Student: The target is a ribonuclease P protein component from a Bacillota bacterium: MRKEERLTKRADFSAVYQNGKSLADRYLVLYYFPRPIEGVKVGISVSRKVAGSVGRNRLKRLVREAWRAQSHRVISGYHLIVIVRVAGRNATYAQIVRSLEKLTKKAGLFCNESIIS

The starting design is a 68-residue minibinder: NPSSLSYDEIIEIADAIVSEIIKGIVKKMLEEEEEEESEEEDEKFPQRIVDKEDDLWEIVEKILEENQ

The two are predicted to dock like this:
């Protein structure tokens, strides 16, 4: 995931938590908040209870790869926060991909694909 | 069956509650902590929030286990 696609600022995280909406399933929580930007910025968080430092970084890379697989289909103008739940500690790449797609779809963030299907 | 909820429905309700609580926690963190705009604090801030989020989900999971 490119540097400009990452949500990093305290103010941006706080705005998403305070003003955004959330959806969750077994593996992930997705917060989303519309912003006057081009593209999408994504923050990925894993609590210290889920894994140690190495394990958290591995899970973040897994989510980044899952995001890259769908990012071309996502509408512009959002800040997102993706959280890996404890149950996601041992999730496979395929499970994370399906979870992230389901939540992104439920949030209404995919462009055009639901209309054509 | 109107008296039973699926796992997905329970998680949906729990998430609505957790996110409202987290909203309040974040507001309080911003009001009570020193305003630090350094890049170091920017990286620590998301970690502090997600740890609190997971504390709430742990409570949800315990409630779910007790009602199984």
């Amino acid at each position: 995931m490119r540097k400009e696609e990452r949500l990093t600022k305290r103010a941006d995280f706080s705005a998403v938590y305070q003003n955004g909406k959330s959806l969750a399933d077994r593996y992930l929580v997705l917060y989303y908040f519309p912003r006057p930007i081009e593209g999408v910025k994504v923050g990925i968080s894993v609590s210290r209870k889920v894994a140690g430092s190495v394990g958290r970084n591995r899970l973040k890379r897994l989510v980044r790869e899952a995001w890259r697989a769908q990012s071309h289909r996502v509408i512009s103008g959002y800040h997102l926060i993706v959280i890996v739940r404890v149950a996601g500690r041992n999730a496979t790449y395929a499970q994370i991909v399906r979870s992230l797609e389901k939540l992104t779809k439920k949030a209404g963030l995919f462009c055009n694909e639901s209309i054509i299907s | 069956n109107p008296s039973s909820l699926s796992y997905d429905e329970i998680i949906e309700i729990a998430d609505a509650i957790v996110s409202e609580i987290i909203k309040g926690i974040v507001k309080k963190m911003l009001e009570e902590e020193e305003e630090e705009e350094s890049e170091e604090e920017d990286e620590k801030f998301p970690q502090r929030i997600v740890d609190k989020e997971d504390d709430l989900w742990e409570i949800v999971e315990k409630i779910l286990e007790e009602n199984q």

Where do they meet?

Tutor: The binder's two helices cover target strand residues including Ser22, Ala24, Val29, Tyr31 and Ile83, and a target helix bearing Arg10, Phe13, Ser14, Tyr17 and Gln18. Nearby target loops supply the positively charged Arg26, Arg48, Lys49 and Arg85. All structures and outcomes here are model predictions, so experiments might disagree.

Student: The first step changes the binder's Asp15 to Met, Leu30 to Tyr, Glu34 to Asp and Gln47 to Ile. What happens?

Tutor: Predicted binding is much weaker, and the binder has no reliable placement. Asp15 originally hydrogen-bonds to the target's Ser22 and Leu23 backbone, and Gln47 to its Val46 backbone. Greasy replacements cannot supply those bonds, though the blame can't be divided among four mutations.

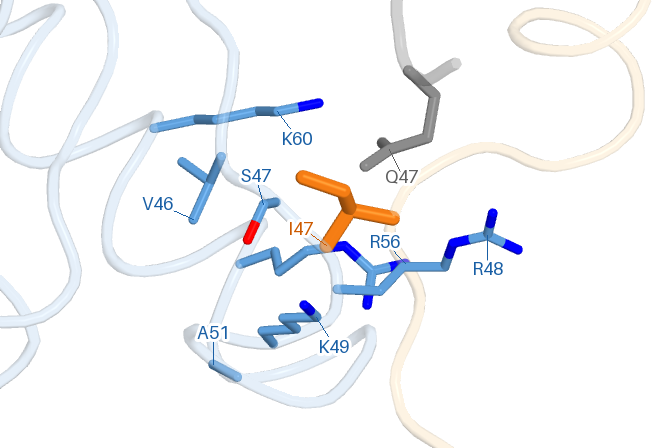
Gln47 to Ile, overlaid on the earlier pose near target Val46, Ser47 and Arg48, with the old side chain gray, the new orange and target residues blue. These views use one predicted model apiece and draw its polar contacts as dashes; the discussion ignores those that don't recur across predictions.

Student: What about Asp15 to Asn with Asp55 to Val?

Tutor: Computed binding goes down sharply, again without a trustworthy pose. Asn can still hydrogen-bond, whereas Val cannot keep Asp55's salt bridge to target Lys49. Both mutations remove negative charge facing a basic protein, and this step doesn't separate them.

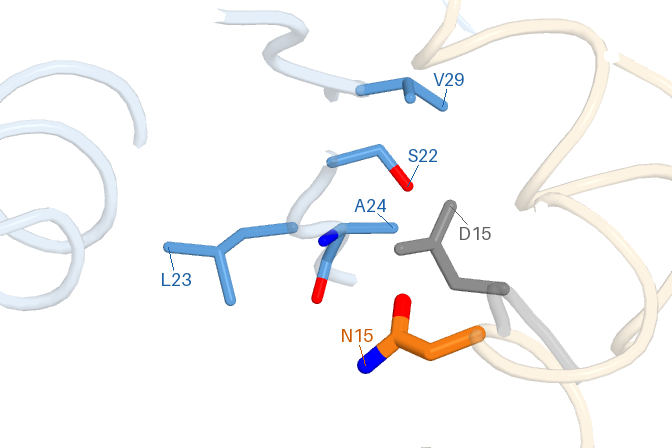
Asp15 to Asn, overlaid on the earlier pose beside target Ser22, Leu23 and Ala24.

Student: And Glu34 to Gly with Gln47 to Glu?

Tutor: The modelled interaction gets stronger, so this becomes the working design, the baseline for comparison. Loop residue Glu34 had no lasting contact, but Gly34's backbone hydrogen-bonds to target Arg10, which binder Glu41 now touches too. Glu47 gives up Gln47's contacts with target Val46 and Arg48. A more flexible loop may help, or the new charge may suit the basic surroundings.

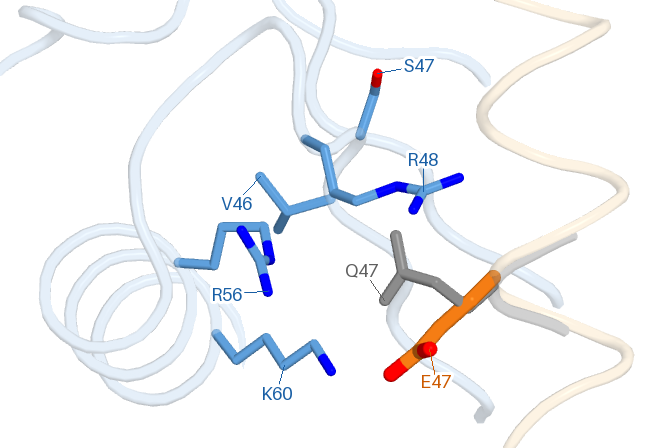
Gln47 to Glu, with target Val46, Ser47 and Arg48.

Student: Next come Ile22 to Glu, Asp42 to Glu, Val50 to Ile and Asp54 to Ser.

Tutor: That is a far poorer predicted binder, with no dependable pose. Glu22 puts charge where Ile lay against target Tyr17, and Ile50 adds bulk where Val nestled among target Ser45, Val46, Ser47 and Ile83. Either could be costly, as could disturbing Asp42's bond to the target's Arg10 backbone or Asp54's to its Ser47.

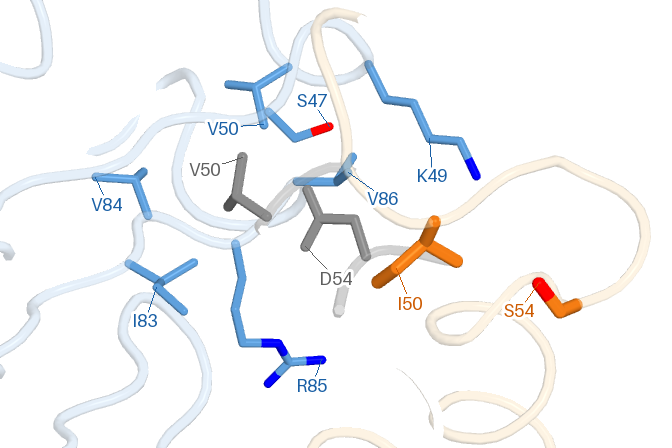
Val50 to Ile and Asp54 to Ser, overlaid on the earlier pose near target Ser47, Lys49 and Ile83.

Student: How does Ile11 to Met fare alone?

Tutor: The modelled interaction gets much weaker. Ile11 rests on target Ala24 and Asp25, while Met finds no lasting partner. Binder Tyr7 also leaves target Arg26, and Asp15 leaves target Ser22, despite gains around target Arg10. A compact, branched side chain seems to seat this end of the first helix better.

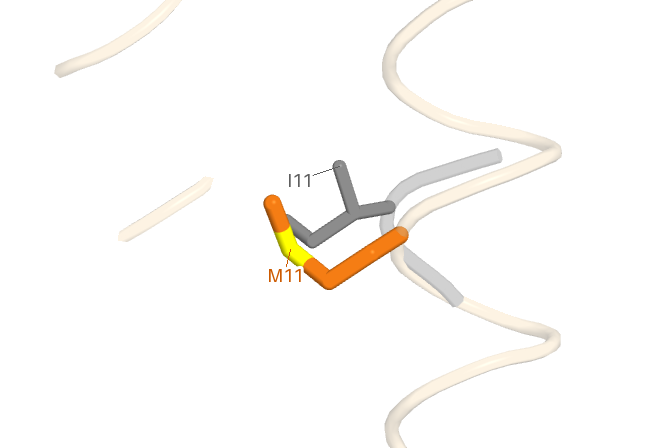
Ile11 to Met, with the old binder overlaid on the new pose and no target residue close enough to draw.

Student: Suppose we change Tyr7 to Glu and Ser19 to Thr.

Tutor: Computed binding goes down. Glu7 swaps Tyr's packing on target Arg26 for a salt bridge, and position 19 moves from touching target Tyr31 to hydrogen-bonding with target Ser22. Meanwhile, Asp15 loses its bond to the target's Leu23 backbone. The new polar contacts apparently don't repay what is lost.

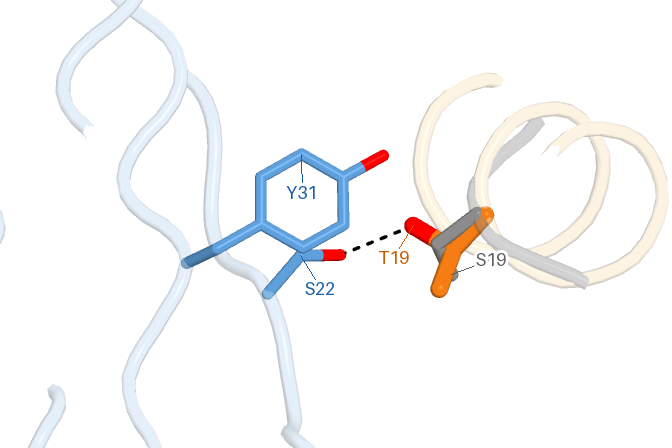
Ser19 to Thr, with target Ser22 and Tyr31.

Student: What of Ile22 to Ala with Lys23 to Gln?

Tutor: Predicted binding is far weaker. The binder shifts, and its Glu41 loses a salt bridge to target Arg10. Gln23 preserves Lys23's contacts with target Gln18, but Ala22 leaves target Tyr17 and only grazes Tyr31. Lost hydrophobic packing is a plausible cause, though Lys23's charge disappears too.

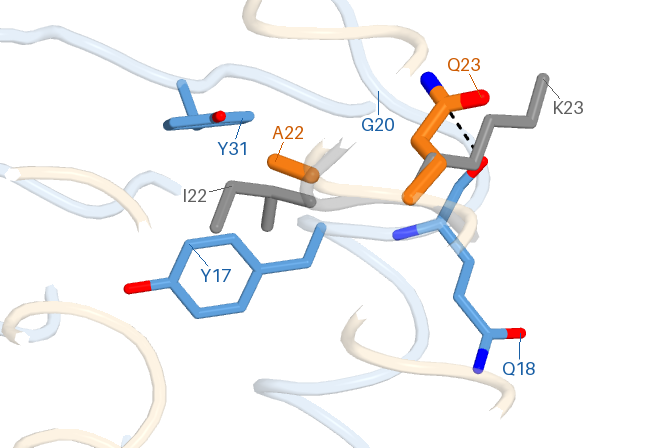
Ile22 to Ala and Lys23 to Gln, with target Tyr17, Gln18 and Tyr31.

Student: And Lys23 to Glu by itself?

Tutor: Computed binding goes down steeply, leaving the placement uncertain. Lys23 lies against target Gln18 and hydrogen-bonds to its backbone. Glu reverses the charge and cannot donate that bond, so even on this basic target, added acid can hurt.

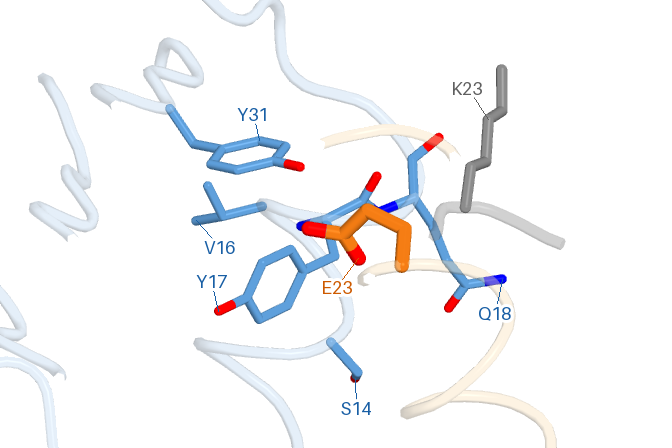
Lys23 to Glu, overlaid on the earlier pose near target Tyr17 and Gln18.

Student: What does Asp15 to Tyr do?

Tutor: It makes a much poorer predicted binder. Tyr bonds to the target's Ala24 backbone but abandons its Ser22 and Leu23, and the binder's Tyr7 and Ile11 lose their packing. The ring is probably too large to sit so close to the strand.

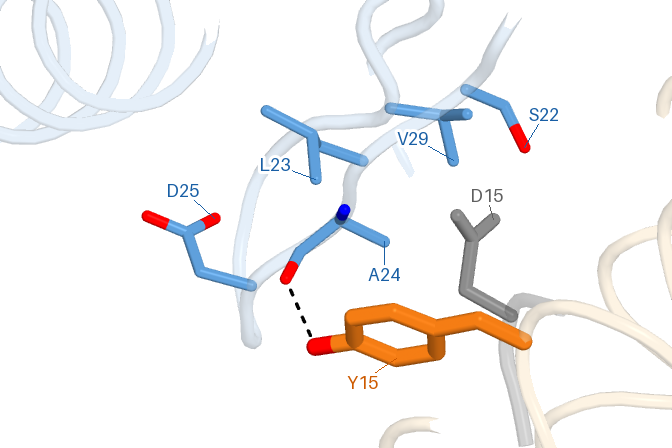
Asp15 to Tyr, with target Ser22, Leu23 and Ala24.

Student: Now take Asp54 to Thr.

Tutor: Predicted binding is stronger, and Thr54 joins the working design. It still touches target Ser47 but lacks Asp's hydrogen bond, and binder Glu58 loses its salt bridge to target Lys49. The contacts don't explain the gain; perhaps a neutral side chain is easier to bury here.

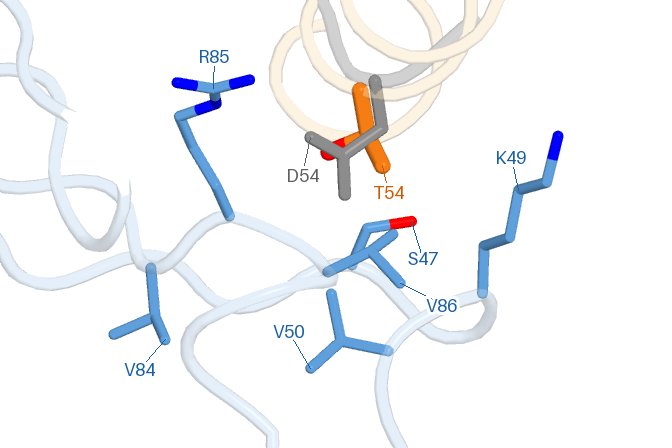
Asp54 to Thr, with target Ser47, Lys49 and Val50.

Student: How about Ile11 to Val with Gly34 to Gln?

Tutor: The modelled interaction gets weaker. Val11 keeps the contact with target Ala24 and also reaches Asp25, while Gln34 loses Gly's backbone bond to target Arg10. That points toward the loop, although neither mutation is isolated.

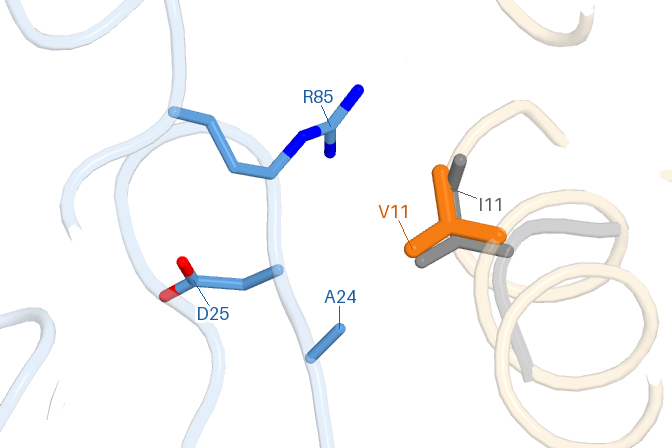
Ile11 to Val, with target Ala24, Asp25 and Arg85.

Student: Then Leu30 to Asn, Glu53 to His, Trp57 to Phe and Glu66 to Ala?

Tutor: Computed binding goes up, and all four enter the working design. Leu30 merely touched target Ser14, whereas Asn hydrogen-bonds to both Ser14 and Arg10. His53 retains Glu's bond to target Tyr31 and contact with Ile83, and its ring also reaches Val29. Phe57 covers target Ala24, Val29 and Arg85 as Trp did, while position 66 stays out of contact. Binder Glu58 also gains a salt bridge to target Arg85. Asn30 and His53 look helpful, but the credit belongs to the set.

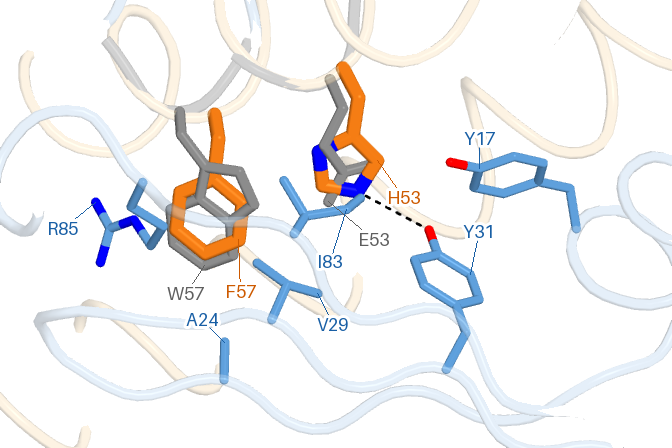
Glu53 to His and Trp57 to Phe, with target Ala24, Val29, Tyr31, Ile83 and Arg85.

Student: What follows from Glu33 to Leu?

Tutor: Predicted binding is about the same, so Glu33 stays. Leu replaces a salt bridge to target Arg10 with packing, and binder Glu36 gains a backbone bond to that arginine. This particular charge pair seems replaceable.

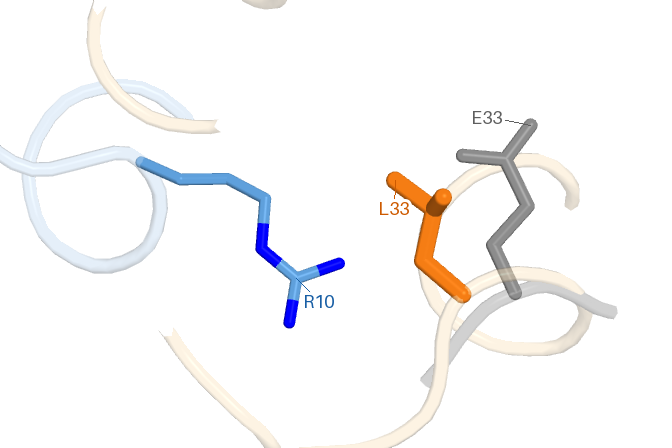
Glu33 to Leu, with target Arg10.

Student: And Lys52 to Ala with Val60 to Thr?

Tutor: Computed binding hardly moves, and neither is kept. These second-helix positions lack persistent target contact before and after. Binder Glu35 picks up a bond to target Ser14 without evident benefit.

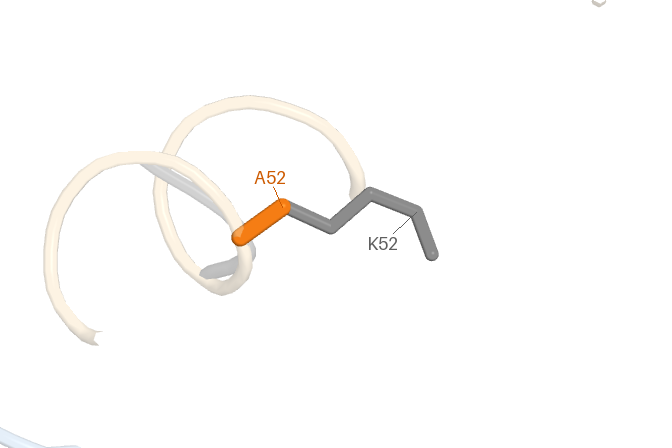
Lys52 to Ala, with no target residue near enough to show.

Student: What about Val60 to Thr with Ile63 to Thr?

Tutor: The modelled interaction is essentially unchanged, and so the working design stands. Neither position engages the target in either form, which probably explains why polar replacements are tolerated.

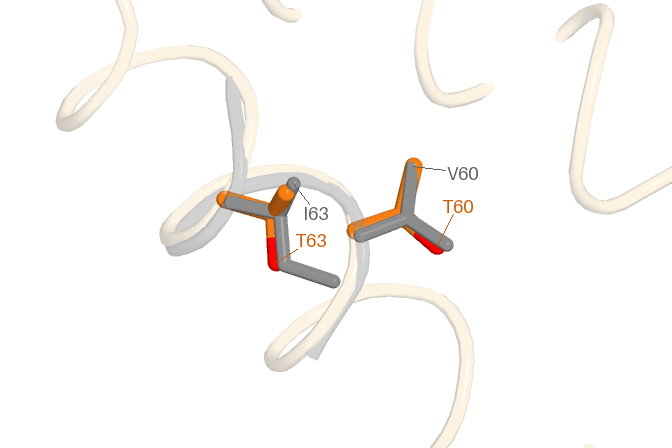
Val60 to Thr and Ile63 to Thr, with no target residue nearby to draw.

Student: And Asp15 to Asn on its own?

Tutor: It is an equally good predicted binder, near enough, and Asp15 remains. Asn keeps the bond to target Ser22 and the packing along Ser22 to Ala24, adding a bond to Ser22's backbone. Size and hydrogen bonding seem to matter more than charge. That casts suspicion on Asp55 to Val in the earlier pairing, though the rest of the binder has since changed.

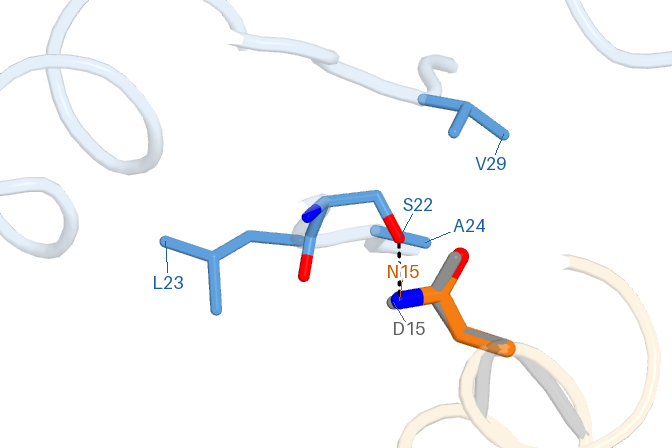
Asp15 to Asn, with target Ser22, Leu23 and Ala24.

Student: Which design comes out best?

Tutor: The one carrying Asn30, Gly34, Glu47, His53, Thr54, Phe57 and Ala66. Its predicted binding is far stronger than the starting design's, and its interface is modelled with confidence: NPSSLSYDEIIEIADAIVSEIIKGIVKKMNEEEGEEESEEEDEKFPERIVDKHTDLFEIVEKILEANQ

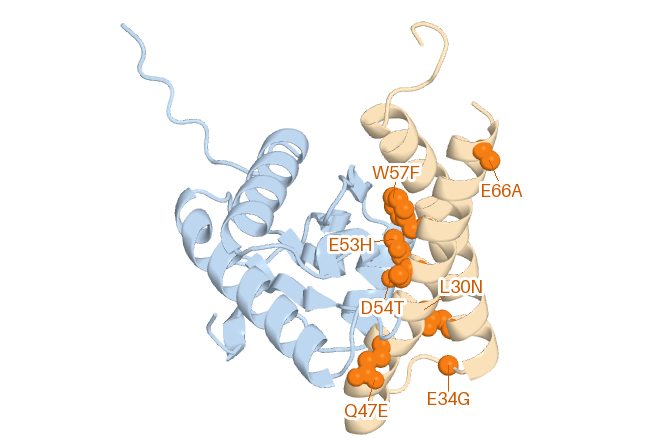
The final complex, with the target pale blue, the binder pale orange and side chains that differ from the start as orange spheres.

Student: So what does this target want from a binder?

Tutor: On the first helix, the predictions favor branched Ile11 against target Ala24, small, polar Asp or Asn at 15 beside target Ser22, and Lys23 at target Gln18. With less certainty, since their mutations came in groups, they favor hydrophobic Ile22 on target Tyr17, and Asn30 and a loop Gly34 near target Arg10.

On the second helix, they favor Thr over Asp at 54. The best design also sets Val50, His53 and Phe57 against the target's strands, with acidic Asp55, Glu58 and Glu61 meeting target Lys49 and Arg85. Binder positions 33, 52, 60 and 63 appear tolerant. The predictions argue against Met at 11, bulk at 15 and negative charge at 23, and for caution in removing Ile22's packing or Asp55's salt bridge.